Interviewer: The target is Meiotically up-regulated protein 113, from unclassified Caudoviricetes.

Target sequence: MNEQRLYLMENSAQLRKIGVAKNPLTRKRQLELASGQRIKILKCWETVGVKALEVERSLHVQYARRRLQGEWFAYIGIPEIEMLSGYDLIECNHDGSIRRRT

Starting antibody Fv, with heavy (HC) and light (LC) chains each numbered sequentially: VH: EVQLVESGGGLVQPGGSLRLSCAASGFTSGGSLVHWVRQAPGKGLEWVAYIHLVLKKAYYADSVKGRFTISADTSKNTAYLQMNSLRAEDTAVYYCARYSLEEGPSGPTFQLMMYWGQGTLVTVSS VL: DIQMTQSPSSLSASVGDRVTITCRASQSNNDNLAWYQQKPGKAPKLLIYSASYLASGVPSRFSGSRSGTDFTLTISSLQPEDFATYYCQQKDHNRRTFGQGTKVEIK

Predicted structure:
């Protein structure tokens, strides 16, 4: 029922993952268990007017030249996603919940 | 050297058309968005439109939607603004602008850079 | 669309003063706000993006912050080259909206 969120994570080797999850905190834990590395969430976003999976696919195409292994990339900054991706994004909490109160 | 150069401005009568060009050179990585921003004489900045060069998606301010079309020719590294049904209130200096990320001078990090053209004047007058 | 109310419209200040300029968003609480500087006859220059991050080559006396729907540009110690007009710009729903500008003049 919850929408998927776009996230940016960084592992202990300073490689970055652009991905989607309904709960990025849960996804972070899964990735830590699978890899044995500590991972931090740099930012999570709601996607506006488009599915998060479509945004993820587009970002993977845009930054393909920085892909090192799987969905892990050399440095990709928050401003690249927020300012340069061509998508409007609204920050959300790391658990995927909407940050603002209404 | 990174440069943006606008061209195609001039004097046109109301109801007329112009096509502006924004030619880019020296861009090697980063930003795929090209913006058009205008400034009427003595007034503030107004965003007009942008296009994503990879996705070919374009978005417009309400004041120009239906009259202006932004496009790009990636083989020429050039974006265009086709302006139709021009009105007196479209009189402005038109800037193209493009964000980019470039490698930092001493580290593995990238710096956000913003490049602007010199501007091209469009005058819509009888 | 989000409307941006920028204040003040103008101010007079002396070299060395602390200057504060505010943009207020009418709704939607996000960090997609940028600050620009423009001198007469010149193209704008990006100062701050994503509310608080300095663009390349921008002196550290410039800073940006956010409190609720209020975004603030601060110049900690005004220099002669800082007399200019400043604009905020909000990004929302594929739209971009500039504030009306703040002219900073020599007192």
């Amino acid at each position: 029922m919850n929408e998927q969120r776009l996230y940016l994570m960084e592992n202990s080797a300073q490689l970055r993952k652009i991905g989607v999850a309904k709960n990025p905190l849960t996804r972070k834990r899964q990735l830590e268990l699978a890899s044995g590395q500590r991972i931090k969430i740099l930012k999570c976003w709601e996607t506006v007017g488009v599915k998060a999976l479509e945004v993820e696919r587009s970002l993977h195409v845009q930054y393909a030249r920085r892909r090192l292994q799987g969905e892990w990339f050399a440095y990709i900054g928050i401003p690249e996603i927020e300012m340069l991706s061509g998508y409007d994004l609204i920050e959300c909490n790391h658990d995927g919940s909407i940050r603002r109160r209404t | 050297e990174v440069q943006l150069v606008e061209s195609g401005g001039g004097l046109v009568q109301p109801g007329g058309s112009l096509r502006l060009s924004c030619a880019a050179s020296g861009f090697t990585s980063g930003g795929s968005l090209v913006h058009w921003v205008r400034q009427a004489p003595g007034k503030g900045l107004e965003w007009v439109a942008y296009i994503h060069l990879v996705l070919k998606k374009a978005y417009y301010a309400d004041s120009v939607k239906g009259r202006f079309t932004i496009s790009a020719d990636t083989s020429k590294n050039t974006a265009y603004l086709q302006m139709n049904s021009l009105r007196a209130e479209d009189t402005a200096v038109y800037y193209c602008a493009r964000y980019s990320l470039e490698e930092g001078p001493s580290g593995p990090t990238f710096q956000l850079m913003m490049y602007w053209g010199q501007g091209t004047l469009v005058t819509v007058s009888s | 669309d989000i409307q941006m109310t920028q204040s003040p419209s103008s101010l007079s200040a002396s070299v060395g003063d602390r200057v504060t300029i505010t943009c207020r968003a009418s709704q939607s609480n996000n960090d997609n706000l940028a600050w620009y500087q423009q001198k007469p006859g010149k193209a704008p220059k990006l100062l701050i993006y994503s509310a608080s991050y300095l663009a390349s080559g921008v002196p550290s006396r410039f800073s940006g912050s956010r409190s609720g729907t209020d975004f603030t540009l601060t110049i900690s110690s005004l220099q002669p080259e800082d007399f200019a007009t400043y604009y905020c710009q909000q990004k929302d729903h594929n739209r971009r909206t500039f504030g009306q500008g703040t002219k900073v003049e020599i007192k």

Designer: Every structure and binding outcome here comes from computation, not experiment.

Interviewer: What does LC K91N+H93K do?

Designer: K91 hydrogen-bonds to target E82's backbone and contacts D88; H93 touches target V48 and makes a backbone bond to D88. The modelled interaction gets weaker, with no reliable pose. Asparagine may be too short to replace K91.

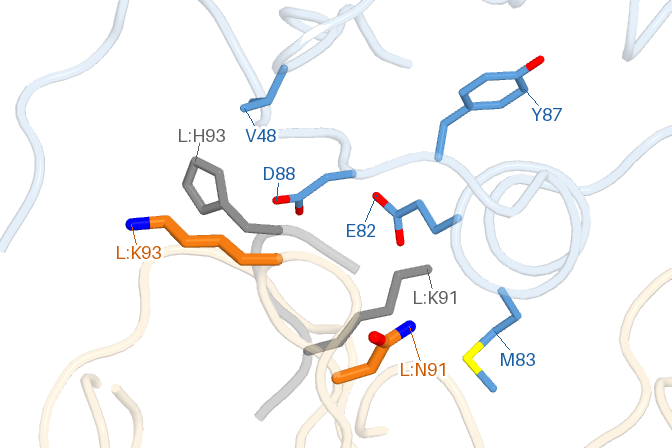
LC K91N+H93K near target V48, E82 and D88, with old side chains gray, new ones orange and target residues blue. These views use one predicted model apiece and draw its polar contacts as dashes; the description keeps to bonds found in a majority of the models.

Interviewer: And HC Y99F + LC S50E?

Designer: Y99 rests on target M83 and L84, while S50 hydrogen-bonds to E82. This mutant's modelled interaction is far weaker and its placement uncertain. Glutamate beside E82 could cause repulsion, though Y99's lost hydroxyl may also matter.

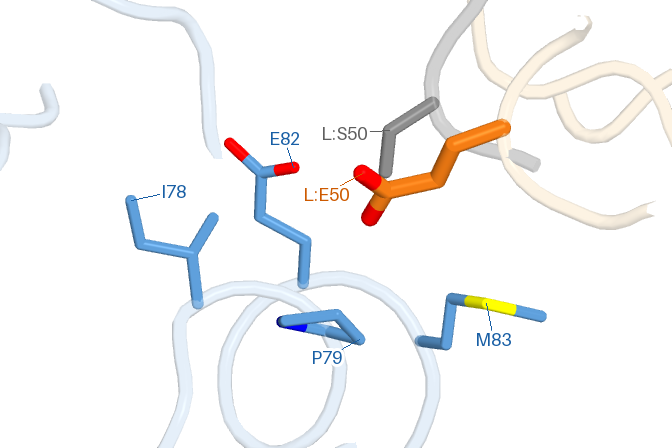
LC S50E near target P79 and E82.

Interviewer: LC K91 and H93 contact target E82, D88 and V48. What about K91R+H93N?

Designer: The modelled interaction barely changes, so the parent sequence stays. Both backbone bonds survive, and R91 touches target M83. Arginine plausibly preserves lysine's reach and charge.

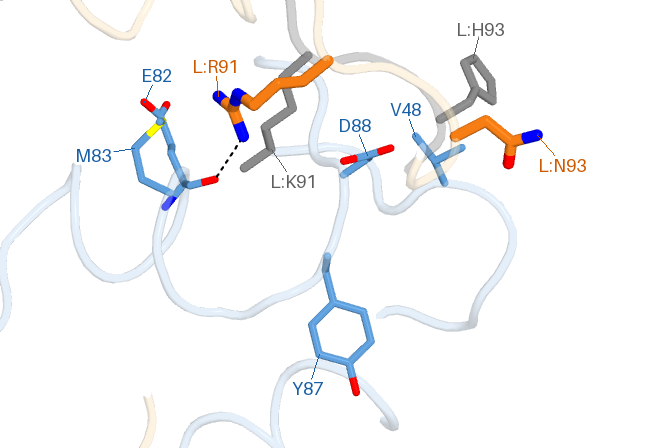
LC K91R+H93N near target E82, M83 and D88.

Interviewer: And LC H93R alone, beside target V48 and D88?

Designer: The modelled interaction gets stronger, making this the parent sequence. R93 keeps the backbone bond and adds a salt bridge to target D88, a likely benefit. The pose also shifts: HC Y50 gains contact with target G86, while HC K57 loses its bridge to E54.

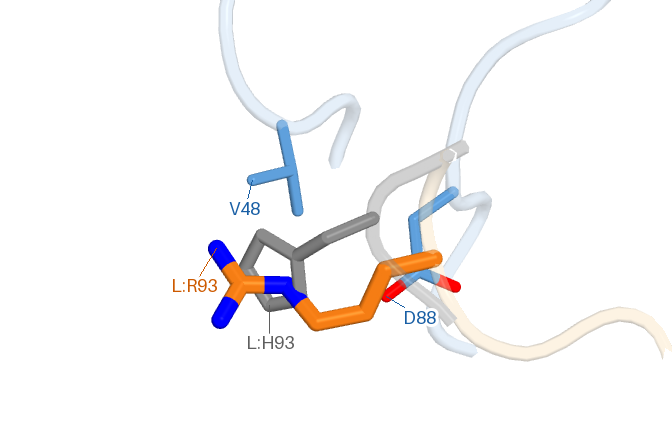
LC H93R near target V48 and D88.

Interviewer: What happens with HC Y50N+L101G?

Designer: Y50 lies against target G86 and bonds to its backbone; L101 touches target Y63 and E80. The modelled interaction weakens sharply, leaving no dependable pose. Shrinking both side chains probably sacrifices packing.

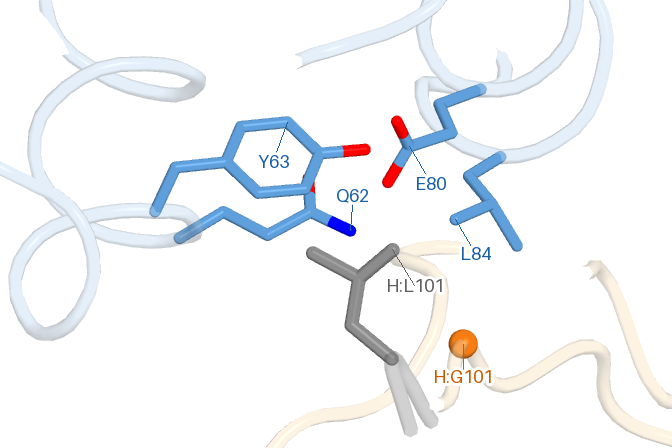
HC L101G near target Y63 and E80.

Interviewer: How about HC Y59F+L112Y?

Designer: Y59 contacts target Y87, and L112 nestles against target E80, M83 and L84. The result is a much weaker modelled interaction, without a settled pose. Tyrosine may crowd leucine's space, but the replacements aren't separated.

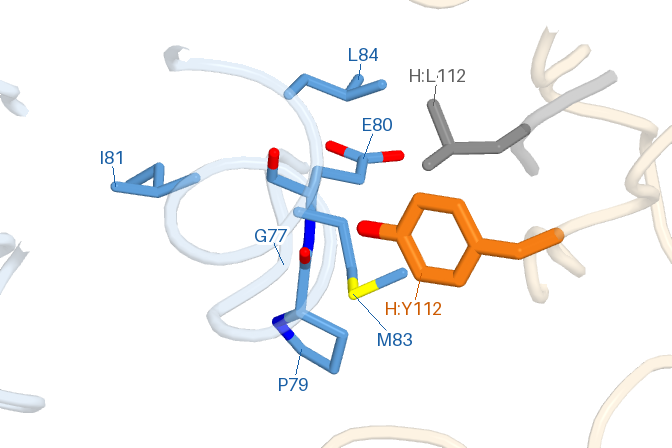
HC L112Y near target E80, M83 and L84.

Interviewer: And HC Y59V + LC Y49F?

Designer: Y59 meets target Y87; framework Y49 covers target P79, E80 and M83, hydrogen-bonding to E80. The modelled interaction gets far weaker, and no trustworthy pose emerges. Losing Y49's hydroxyl or Y59's ring could each contribute.

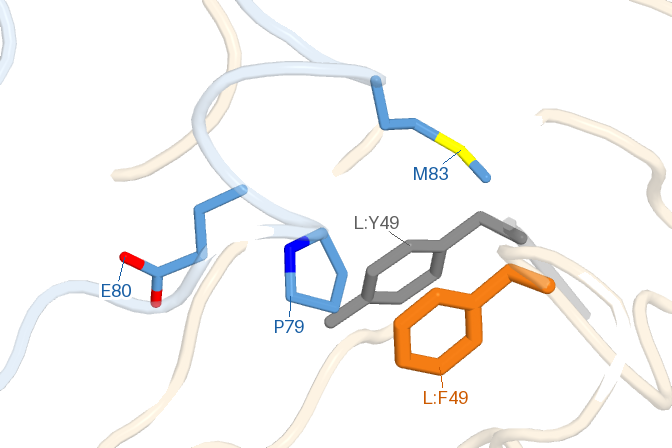
LC Y49F near target P79, E80 and M83.

Interviewer: What of LC R93K+N94D?

Designer: R93 salt-bridges target D88, which N94 only grazes. This pair greatly weakens the modelled interaction and leaves the pose unresolved. Aspartate may repel D88, and lysine may not reproduce arginine's bonding geometry.

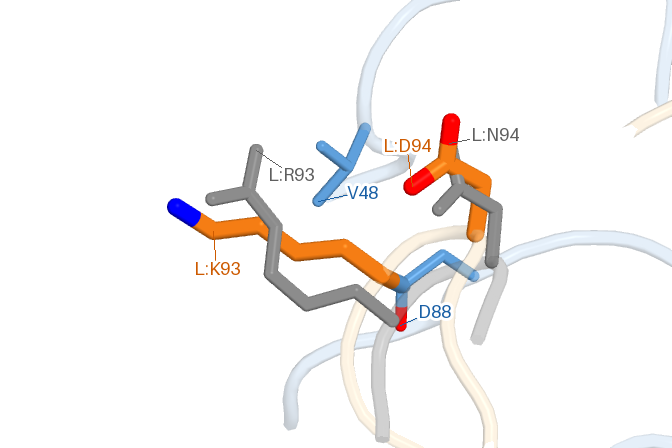
LC R93K+N94D near target V48 and D88.

Interviewer: How does HC S29D+H52N fare?

Designer: S29 brushes target Q62; H52 hydrogen-bonds to target S58 and contacts Y87. With a stronger modelled interaction, this becomes the parent sequence. N52 keeps the S58 bond, D29 skims target Q62 and R65, and HC K57 regains its E54 bridge. A smaller residue at 52 may let neighbours settle, though D29's charge could also help.

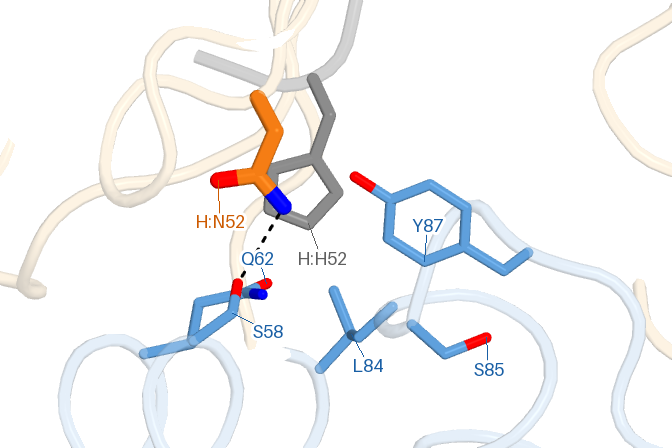
HC H52N near target S58 and Y87.

Interviewer: And HC F110N + LC N30S?

Designer: F110 leans on target R66 and Y75, while N30 hardly reaches D88. The modelled interaction strengthens, and both replacements enter the parent sequence. N110 retains Y75 contact; S30 has no steady partner. HC E102 gains a salt bridge to target R65 and HC T109 a backbone bond to R66, suggesting a better-seated HC loop.

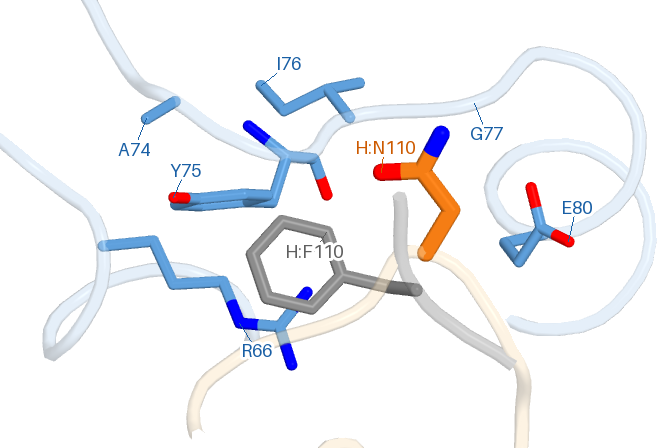
HC F110N near target R66 and Y75.

Interviewer: What about HC N110D + LC K91R?

Designer: N110 touches target Y75. K91 now bonds to target S85 and the E82 and Y87 backbones. The modelled interaction becomes far weaker, with no credible pose. Arginine was tolerated in an earlier pair, so aspartate's charge is suspect, although K91's surroundings have changed.

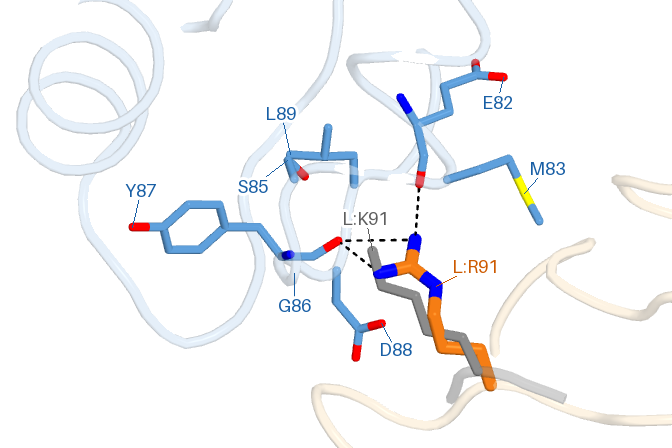
LC K91R near target E82, S85 and Y87.

Interviewer: And HC E103P+M113V?

Designer: E103 salt-bridges target R65; M113 has no lasting target contact. Here the modelled interaction is much weaker. Neither new residue holds the target, and HC E102's bridge to R65 also disappears. Proline removes a charge and may distort the loop.

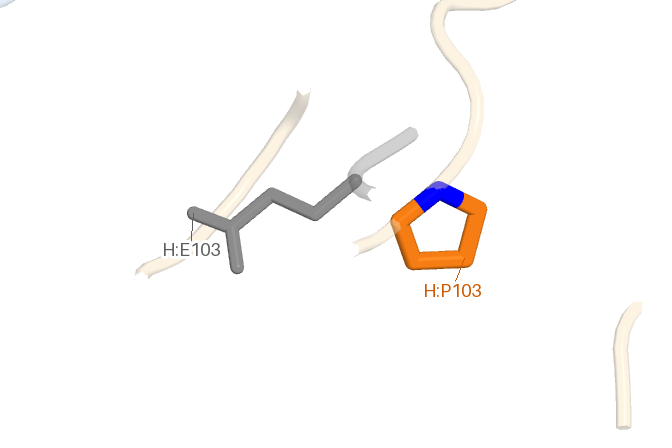
HC E103P, with the old binder overlaid on the new pose and no target residue close enough to draw.

Interviewer: What does HC Y59A+N110F do?

Designer: Y59 sits against target Y87, and N110 against Y75. The modelled interaction weakens. A59 loses contact, while F110 touches target R66 and Y75, but HC E102's bridge to R65 goes. Either the missing ring at 59 or the restored bulk at 110 could be responsible.

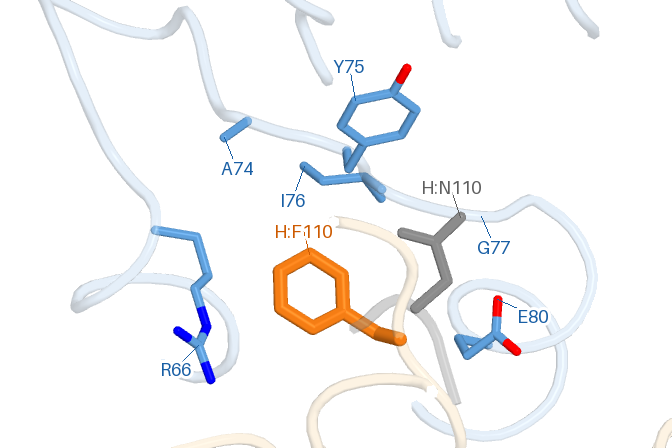
HC N110F near target R66 and Y75.

Interviewer: How about HC L55I + LC D92S?

Designer: L55 contacts target E54, S58 and Y87; D92 sits near the like-charged target D88. The modelled interaction comes out stronger, giving a new parent sequence. I55 adds target V55, and S92 just brushes D88. Closer packing and relieved repulsion may outweigh the lost salt bridges from HC K57 and E102.

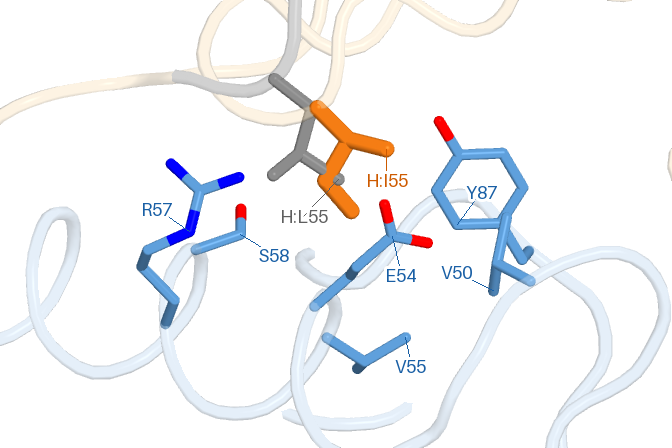
HC L55I near target E54, V55, S58 and Y87.

Interviewer: And HC N52S+I55S?

Designer: N52 bonds to target S58 and S85's backbone; I55 covers target E54, V55, S58 and Y87. A far weaker modelled interaction follows. S52 bonds to target G86's backbone instead, and S55 only grazes G86 and Y87. Two serines probably leave this patch underfilled.

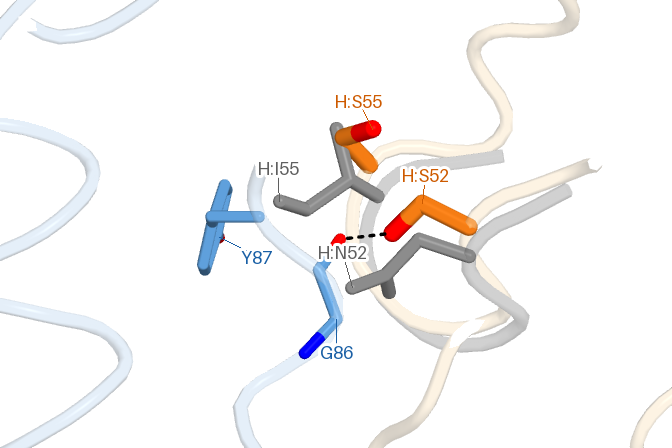
HC N52S+I55S near target G86 and Y87, with the old binder overlaid on the new pose.

Interviewer: What happens with HC S32H+L112R?

Designer: S32 touches target Q62, and L112 meets E80, M83 and L84. The modelled interaction weakens drastically, and the pose is uncertain. Arginine may be too bulky and polar for that largely hydrophobic patch; histidine could also crowd Q62.

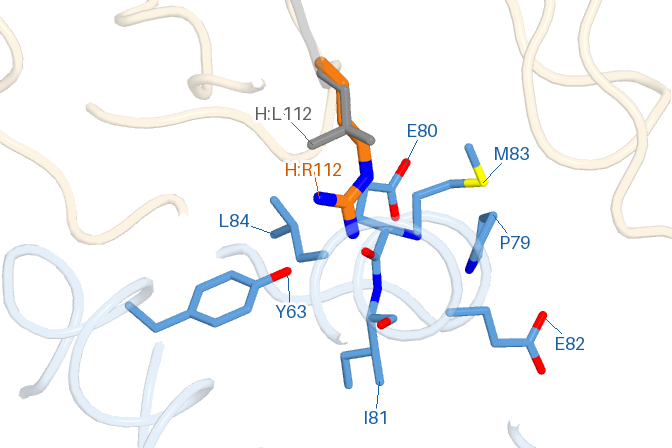
HC L112R overlaid on the parent sequence's pose, near target E80, M83 and L84.

Interviewer: And HC G30Y+S32T?

Designer: G30 skims target V61 and Q62, and S32 contacts Q62. The modelled interaction is essentially unchanged, so neither replacement is kept. T32 adds a hydrogen bond to Q62, while Y30 finds no steady partner. The contacts don't explain why that bond brings no gain.

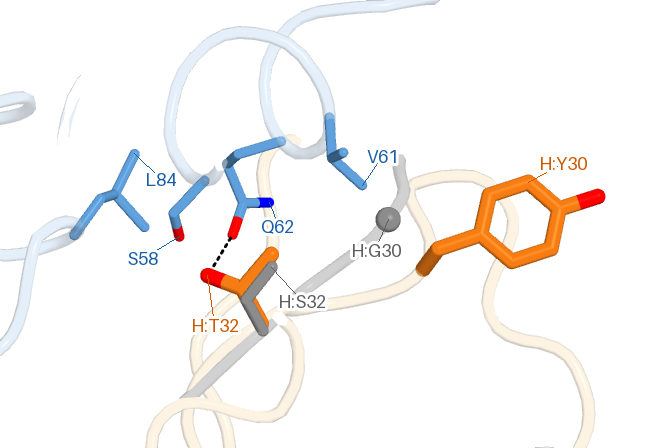
HC G30Y+S32T near target V61 and Q62.

Interviewer: Which design comes out best overall?

Designer: The one carrying HC S29D+H52N+L55I+F110N and LC N30S+D92S+H93R. Its modelled interaction is far stronger than the starting design's, and its interface is confidently predicted.

Final sequence: VH: EVQLVESGGGLVQPGGSLRLSCAASGFTDGGSLVHWVRQAPGKGLEWVAYINLVIKKAYYADSVKGRFTISADTSKNTAYLQMNSLRAEDTAVYYCARYSLEEGPSGPTNQLMMYWGQGTLVTVSS VL: DIQMTQSPSSLSASVGDRVTITCRASQSNSDNLAWYQQKPGKAPKLLIYSASYLASGVPSRFSGSRSGTDFTLTISSLQPEDFATYYCQQKSRNRRTFGQGTKVEIK

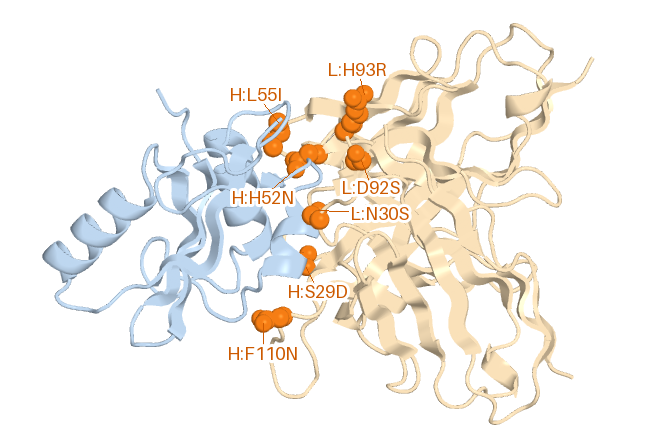
The final complex, target pale blue and binder pale orange, with side chains that differ from the start as orange spheres.

Interviewer: What does this target want from a binder?

Designer: The predictions favor hydrophobic side chains against target M83 and L84, supplied by HC Y99, L101 and L112, with LC Y49 covering P79 and bonding to E80. Around target G86 and Y87, they favor aromatic HC Y50 and Y59, hydrogen-bonding N52 and branched I55.

Near acidic target E82 and D88, they favor long, positive LC K91 and R93 and neutral S92. On the other side, HC E103 pairs with target R65, and small, neutral HC N110 suits Y75.

They disfavor acids at LC 50, LC 94 and HC 110, larger residues at HC 112, and stripping away packing side chains. Only LC H93R is tested alone, so the other preferences are inferred from paired replacements.